Client: The target is the bacterial CRISPR-associated protein Cmr5: MKKRIENYIEKAIKLIEEDLSNKKIESLSSAFNGYISSFGAALIQSDLKIAVALFENKKSSKKADSTYLMNLILRLIDENAEEDMLLKYIINSDENEKALKNKIKDAAIAVKLAIRTFDLKDE

The starting minibinder is: SRRRREREEAEAAAARAAILNEGRTPPERQAILEEELEAVELMTRLMREAGKADIVESEEFRRFVRRLRAGEDLSLMDFFLEALRKRAQ

Folding the sequences together gives this model.
């Protein structure tokens, strides 16, 4: 397993634990499994901005708030980001878009694996 | 027969919209719609920039937007994910 993904898994678990403890989220929805897998597929099939924009729309996710997943990814790739929205971070970034896309793909894989370590709430 | 089908679809759409908007004031419904249409505009721009204008110029997309304007509870995510999946194949 890629070292960056291993580091992101560890950090993602910690962030989710903190978010649950601090009531930033009340539970992890089982819908998040489908959302994060669909996001990974969208990254492969389309442009980075398109994939992120699809999942940063509160009105487009019916069962759970997919924007949480995008915020979690943002915190994994840059814990010091001033933006709270991953799309805005991408727009403002000077980083090579391919390199940024690869970091976001790795973070999405890590989030997918980290979610599995928690009890998930059925809708 | 076409007119009947279109009327029946419109009635079904109105019934779904009424259920969704239960307990919402007219200003709240308008604000929700405006946010959805802003998201549609963003996705349209991103799709065109990426060379995927065919998705947002399709009859399927025009129908989707009409249903959205009618107040149906539709998923932008589901529409675009399916469109992207079909295009990749």
């Amino acid at each position: 397993m890629k070292k960056r993904i291993e580091n992101y898994i560890e950090k993602a678990i910690k962030l989710i634990e903190e978010d649950l403890s601090n009531k930033k989220i009340e539970s992890l929805s089982s819908a998040f499994n489908g959302y994060i897998s669909s996001f990974g597929a969208a990254l492969i099939q389309s442009d980075l901005k398109i994939a992120v924009a699809l999942f940063e729309n509160k009105k487009s996710s019916k069962k759970a708030d997919s924007t949480y997943l995008m915020n979690l990814i943002l915190r994994l790739i840059d814990e010091n980001a001033e933006e709270d929205m991953l799309l805005k971070y991408i727009i403002n970034s000077d980083e090579n878009e391919k390199a940024l896309k690869n970091k976001i793909k790795d973070a999405a894989i890590a989030v997918k694996l980290a979610i599995r370590t928690f009890d998930l709430k059925d809708e | 027969s076409r007119r009947r089908r279109e009327r029946e679809e419109a009635e079904a759409a109105a019934a779904r919209a009424a259920i969704l908007n239960e307990g919402r004031t007219p200003p709240e419904r308008q604000a929700i719609l405006e946010e959805e249409l802003e998201a549609v505009e963003l996705m349209t721009r991103l799709m065109r920039e990426a060379g995927k204008a065919d998705i947002v110029e399709s009859e399927e997309f025009r129908r989707f937007v009409r249903r959205l304007r009618a107040g149906e509870d539709l998923s932008l995510m589901d529409f675009f994910l399916e469109a992207l999946r079909k295009r990749a194949q």

Consultant: Every structure and binding effect here is a computer prediction, not a measurement.

Client: Binder M77, in helix 5, rests against target Y35, F55 and S60. What's the likely effect of M77I?

Consultant: Likely no real change in binding, so the starting sequence remains the working design. Isoleucine keeps target F55 and S60 and trades Y35 for L54 and S61. Another nonpolar side chain of similar size seems to serve about equally well.

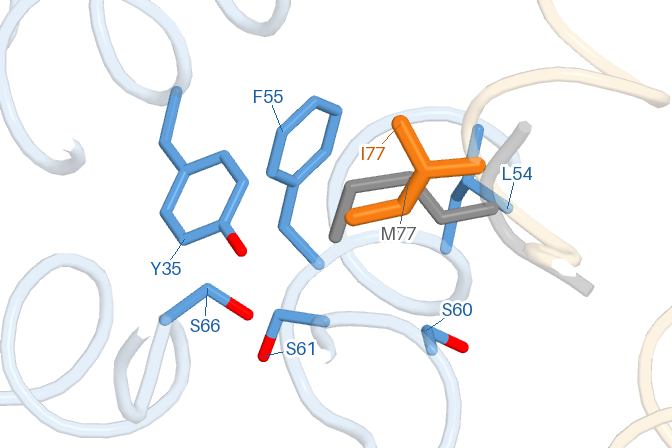
M77I, with the old side chain gray, the new one orange, and target residues including Y35, L54, F55 and S60 blue. Throughout, dashed lines are the polar contacts of just the one model drawn; some don't hold up in repeat predictions, and the text doesn't count them.

Client: Binder M43, in helix 2, lies against target A53 and L54. With M43A, would the complex be more or less stable?

Consultant: Much less stable, by prediction. The mutant has no reliable bound arrangement. Alanine is probably too short to cover this hydrophobic patch.

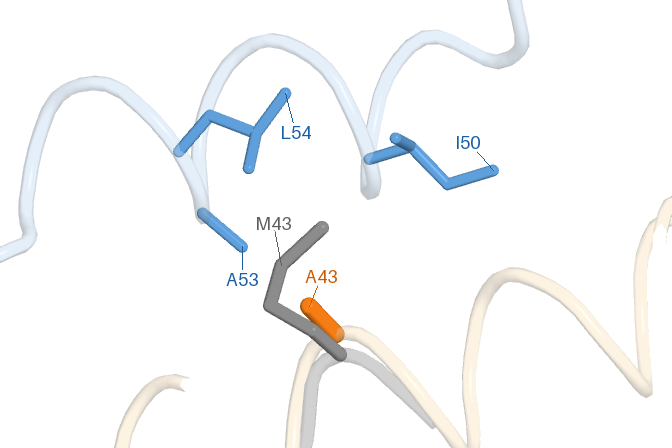
M43A beside target I50, A53 and L54.

Client: Does M77Y, replacing the methionine that meets target Y35, F55 and S60, disrupt association?

Consultant: Yes, association is predicted to suffer, and the binder cannot be placed with confidence. Since isoleucine is tolerated, tyrosine's rigid bulk or polar hydroxyl may be the problem.

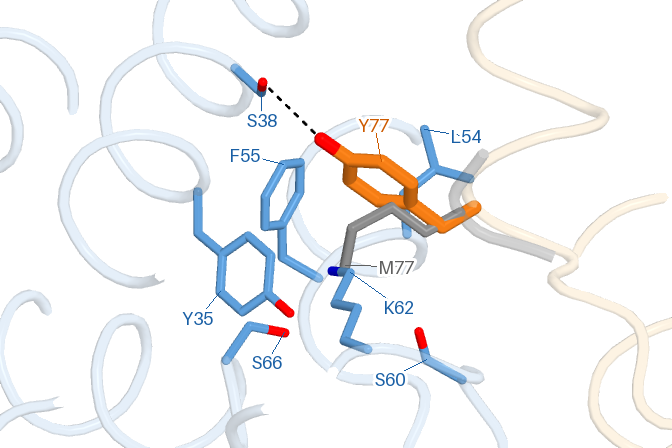
M77Y among target residues including Y35, L54, F55 and S60.

Client: Binder K52, in a loop, only grazes target Q45 and S46. Does K52I do anything to binding at all?

Consultant: Yes, it greatly strengthens predicted binding, and this mutant becomes the working design. I52 settles against target I50. Elsewhere, binder E35 gains a salt bridge to target K59, and binder L76 meets target S60. The likely benefit is that a flexible, charged side chain gives way to one that extends the hydrophobic cover over I50.

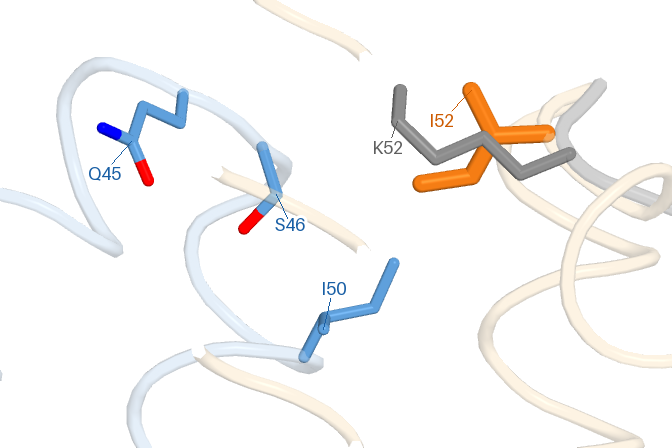
K52I near target Q45, S46 and I50.

Client: Binder F80, in helix 5, leans on target L54. What should I expect from F80I?

Consultant: Likely a gain in binding, so the working design now carries K52I and F80I. I80 still touches target L54, while binder M43 reaches target I50, binder I52 reaches target S46, and binder L76 swaps its packing against target S60 for a backbone hydrogen bond. The smaller side chain may let its neighbours seat more closely.

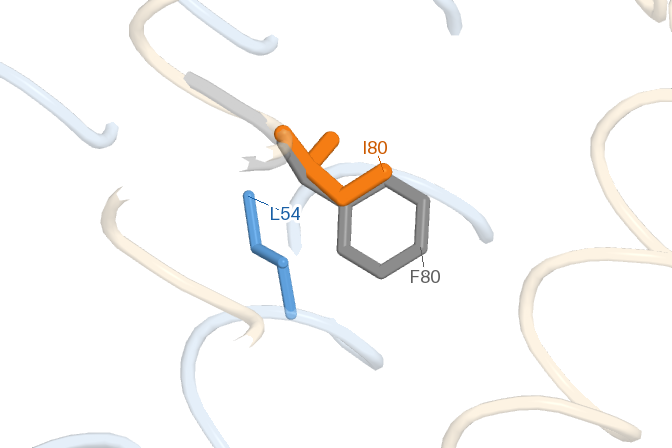
F80I next to target L54.

Client: Binder I52 now touches target S46 and I50. Would I52L make the complex more or less stable?

Consultant: Less stable in the prediction, so isoleucine stays. Leucine keeps target S46 but loses I50, and binder M77 slips off target L54. The two side chains are isomers, which suggests that reaching I50 depends on shape as well as hydrophobicity.

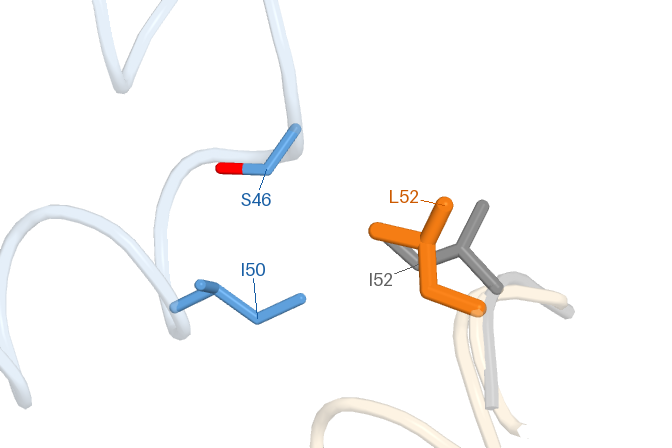
I52L with target S46 and I50.

Client: Binder L46, in helix 2, sits against target K49 and I50. Does L46M disrupt association?

Consultant: Yes, modelled association is badly disrupted. Methionine keeps both partners and adds target A53, but the binder's E35 salt bridge to target K59 goes, as does binder M77's contact with target Y35. The local contacts don't explain the loss, though a longer, unbranched chain may shift how the binder sits.

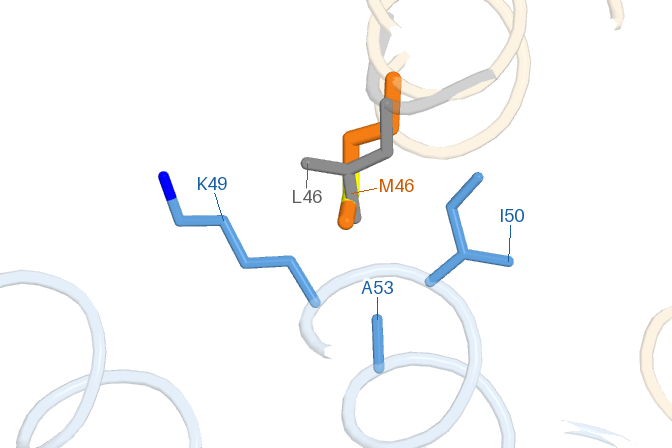
L46M alongside target K49, I50 and A53.

Client: Binder S75, in a loop, hydrogen-bonds to the backbone of target S60 and touches K62. Does S75N affect binding at all?

Consultant: Yes, it is expected to weaken it. Asparagine retains that hydrogen bond but leaves target K62, and binder L76 loses its backbone bond to target S60. A larger side chain perhaps pushes the two loops out of alignment.

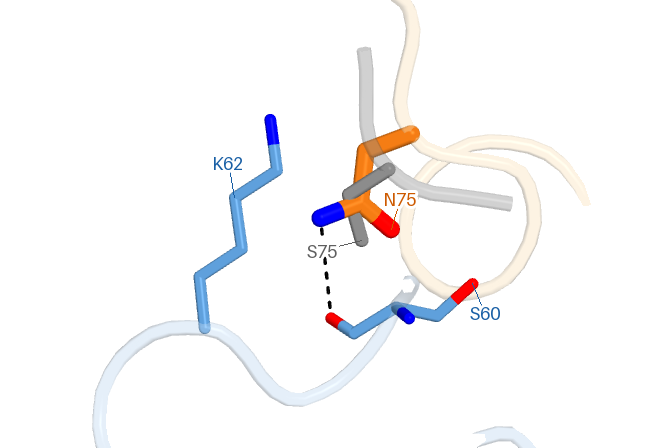
S75N by target S60 and K62.

Client: Binder L81, in helix 5, nestles against target S38, L54 and F55. What's the likely effect of L81F?

Consultant: Likely a large loss in binding. Phenylalanine holds target L54 and F55 but not S38, and binder S75 loses its hydrogen bond to target S60. The ring is probably too bulky for the space leucine fills.

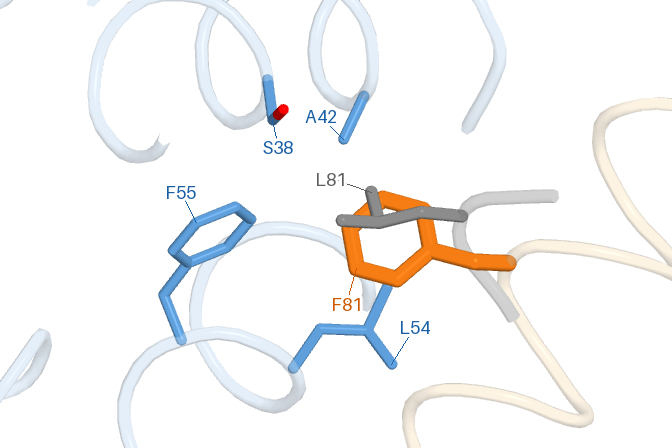
L81F amid target S38, A42, L54 and F55.

Client: If L46K replaced the binder leucine lying on target K49 and I50, would the complex be more or less stable?

Consultant: Far less stable, as computed, and no dependable binding position emerges. Lysine would bring positive charge next to target K49 and the nonpolar I50. Taken with the methionine result, this suggests that leucine's compact, branched shape matters too.

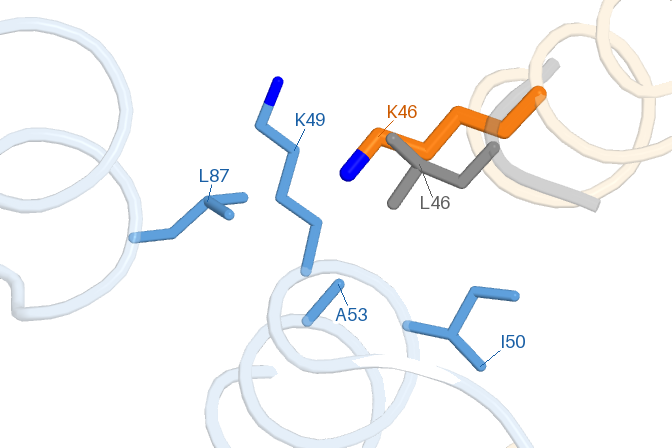
L46K laid onto the earlier design's pose, with target K49, I50, A53 and L87.

Client: Binder A39, in helix 2, just brushes target N57. Does A39D interfere with association?

Consultant: Yes, severely, according to the prediction. Aspartate makes fuller contact with target N57, but target K59 leaves binder I32 and E35 and forms salt bridges with binder E36 and D73. The added charge may be costly to bury and may disturb the pairing around that lysine.

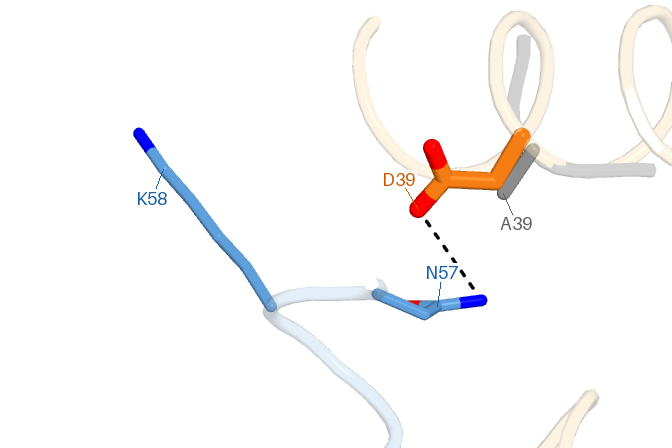
A39D near target N57 and K58.

Client: Binder L42, also in helix 2, has only glancing contact with target A53 and L87. Does L42Y do anything to binding?

Consultant: Yes, it sharply weakens predicted binding. Tyrosine meets target N57 instead, while binder S75, L76 and M77 lose contacts with target K62, S60 and Y35, respectively. Accommodating the ring may displace the binder.

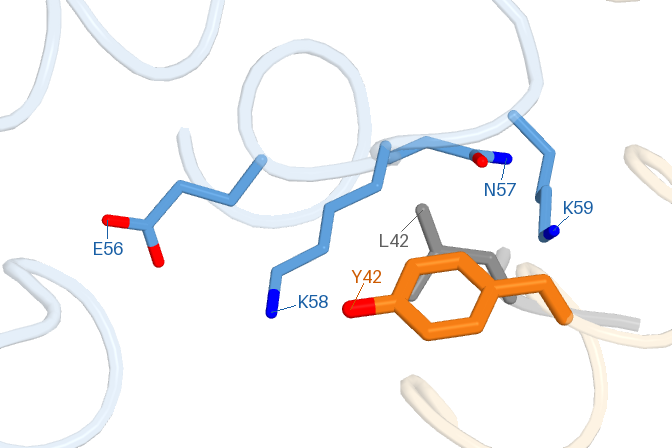
L42Y, with the old binder laid onto the new pose, beside target E56, N57, K58 and K59.

Client: What's the likely effect of L42V, at that same spot skimming target A53 and L87?

Consultant: Likely a large loss in binding. Valine makes no lasting contact with the target, and the binder loses E35's salt bridge and L76's backbone hydrogen bond. With larger and smaller replacements both faring poorly, leucine may help position the binder, although its own sparse contacts don't show how.

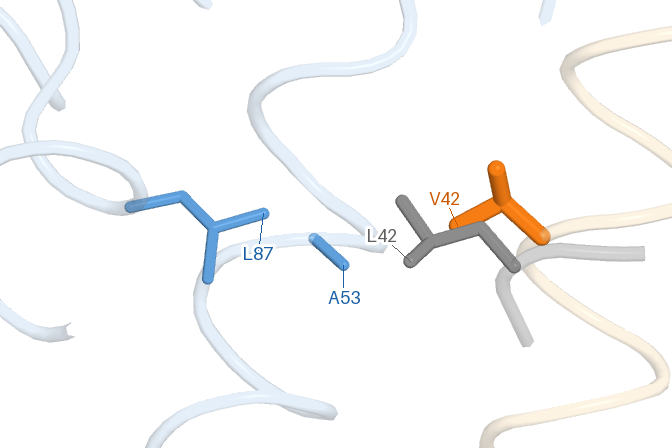
L42V with target A53 and L87.

Client: Would the complex be more or less stable with L81Y, where the binder's leucine meets target S38, L54 and F55?

Consultant: It is predicted to be much less stable, with no trustworthy placement on the target. As with phenylalanine, an aromatic ring seems too large here.

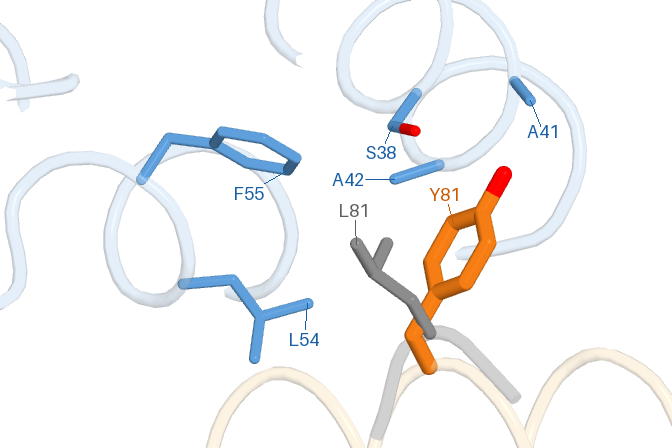
L81Y among target S38, A41, A42, L54 and F55.

Client: Does S75E disrupt association? It replaces the serine that bonds to target S60's backbone and touches K62.

Consultant: Yes, computed association is weaker. Glutamate only skims target K59, S61 and K62, and both binder S75's and L76's hydrogen bonds to target S60 disappear. Target K59 switches from binder E35 to D73. Serine's compact fit apparently matters more than offering a negative charge to nearby lysines.

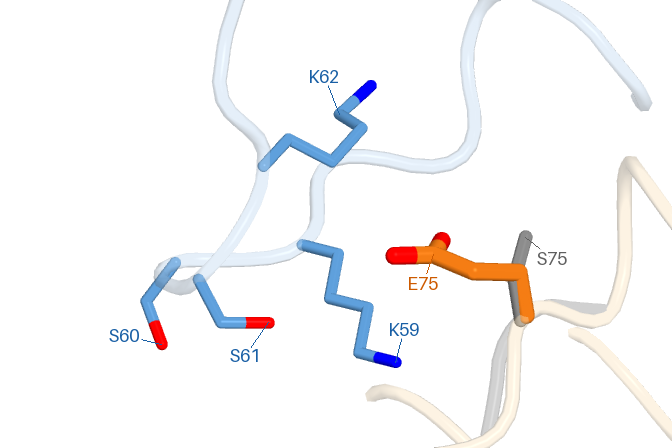
S75E beside target K59, S60, S61 and K62.

Client: Binder M47, in helix 2, presses on target I50. Does M47I change binding at all?

Consultant: Yes, it is expected to weaken it greatly, and the bound arrangement becomes uncertain. That leaves no contacts to explain the result, but isoleucine is shorter and branches near the backbone, so it may miss I50 or crowd its own helix.

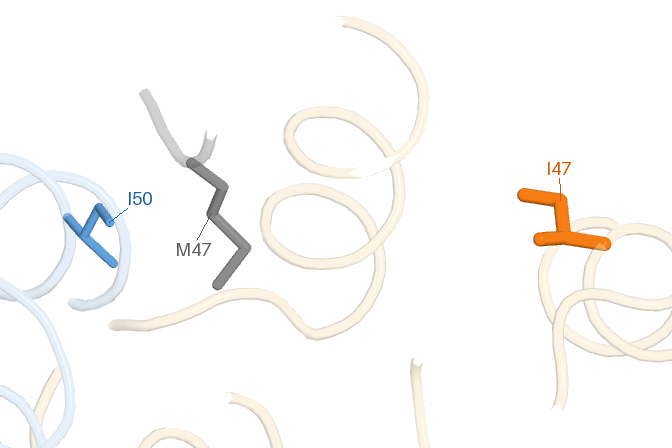
M47I laid onto the earlier design's pose, with target I50.

Client: Which design comes out best overall?

Consultant: The working design with K52I and F80I, predicted to bind far better than the start and with a confidently modelled interface: SRRRREREEAEAAAARAAILNEGRTPPERQAILEEELEAVELMTRLMREAGIADIVESEEFRRFVRRLRAGEDLSLMDFILEALRKRAQ

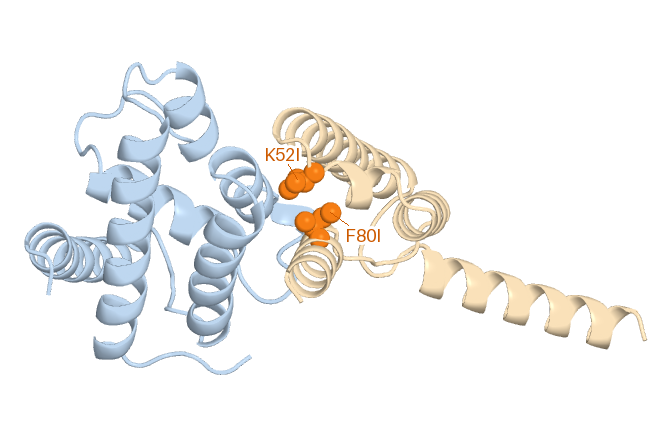
The final complex, with the target pale blue, the binder pale orange, and the side chains changed by K52I and F80I as orange spheres.

Client: What does this target want from a binder?

Consultant: The predictions favor closely fitted, nonaromatic hydrophobic side chains over target I50, A53, L54 and F55. On the binder, that means M43, L46 and M47 in helix 2, isoleucine at loop position 52, and I80 and L81 in helix 5, with methionine or isoleucine at 77. Beside that patch, they favor a small serine at binder position 75, hydrogen bonds to the target's S60 and K62, and salt bridges from binder E35 and D73 to target K59 and K62.

They argue against aromatic rings at binder positions 42, 77, 80 and 81, against the charged residues tried at 39, 46, 52 and 75, and against shrinking L42 or M43. Even conservative mutations such as L46M, M47I and I52L lower predicted binding, so side-chain shape appears to count along with hydrophobicity.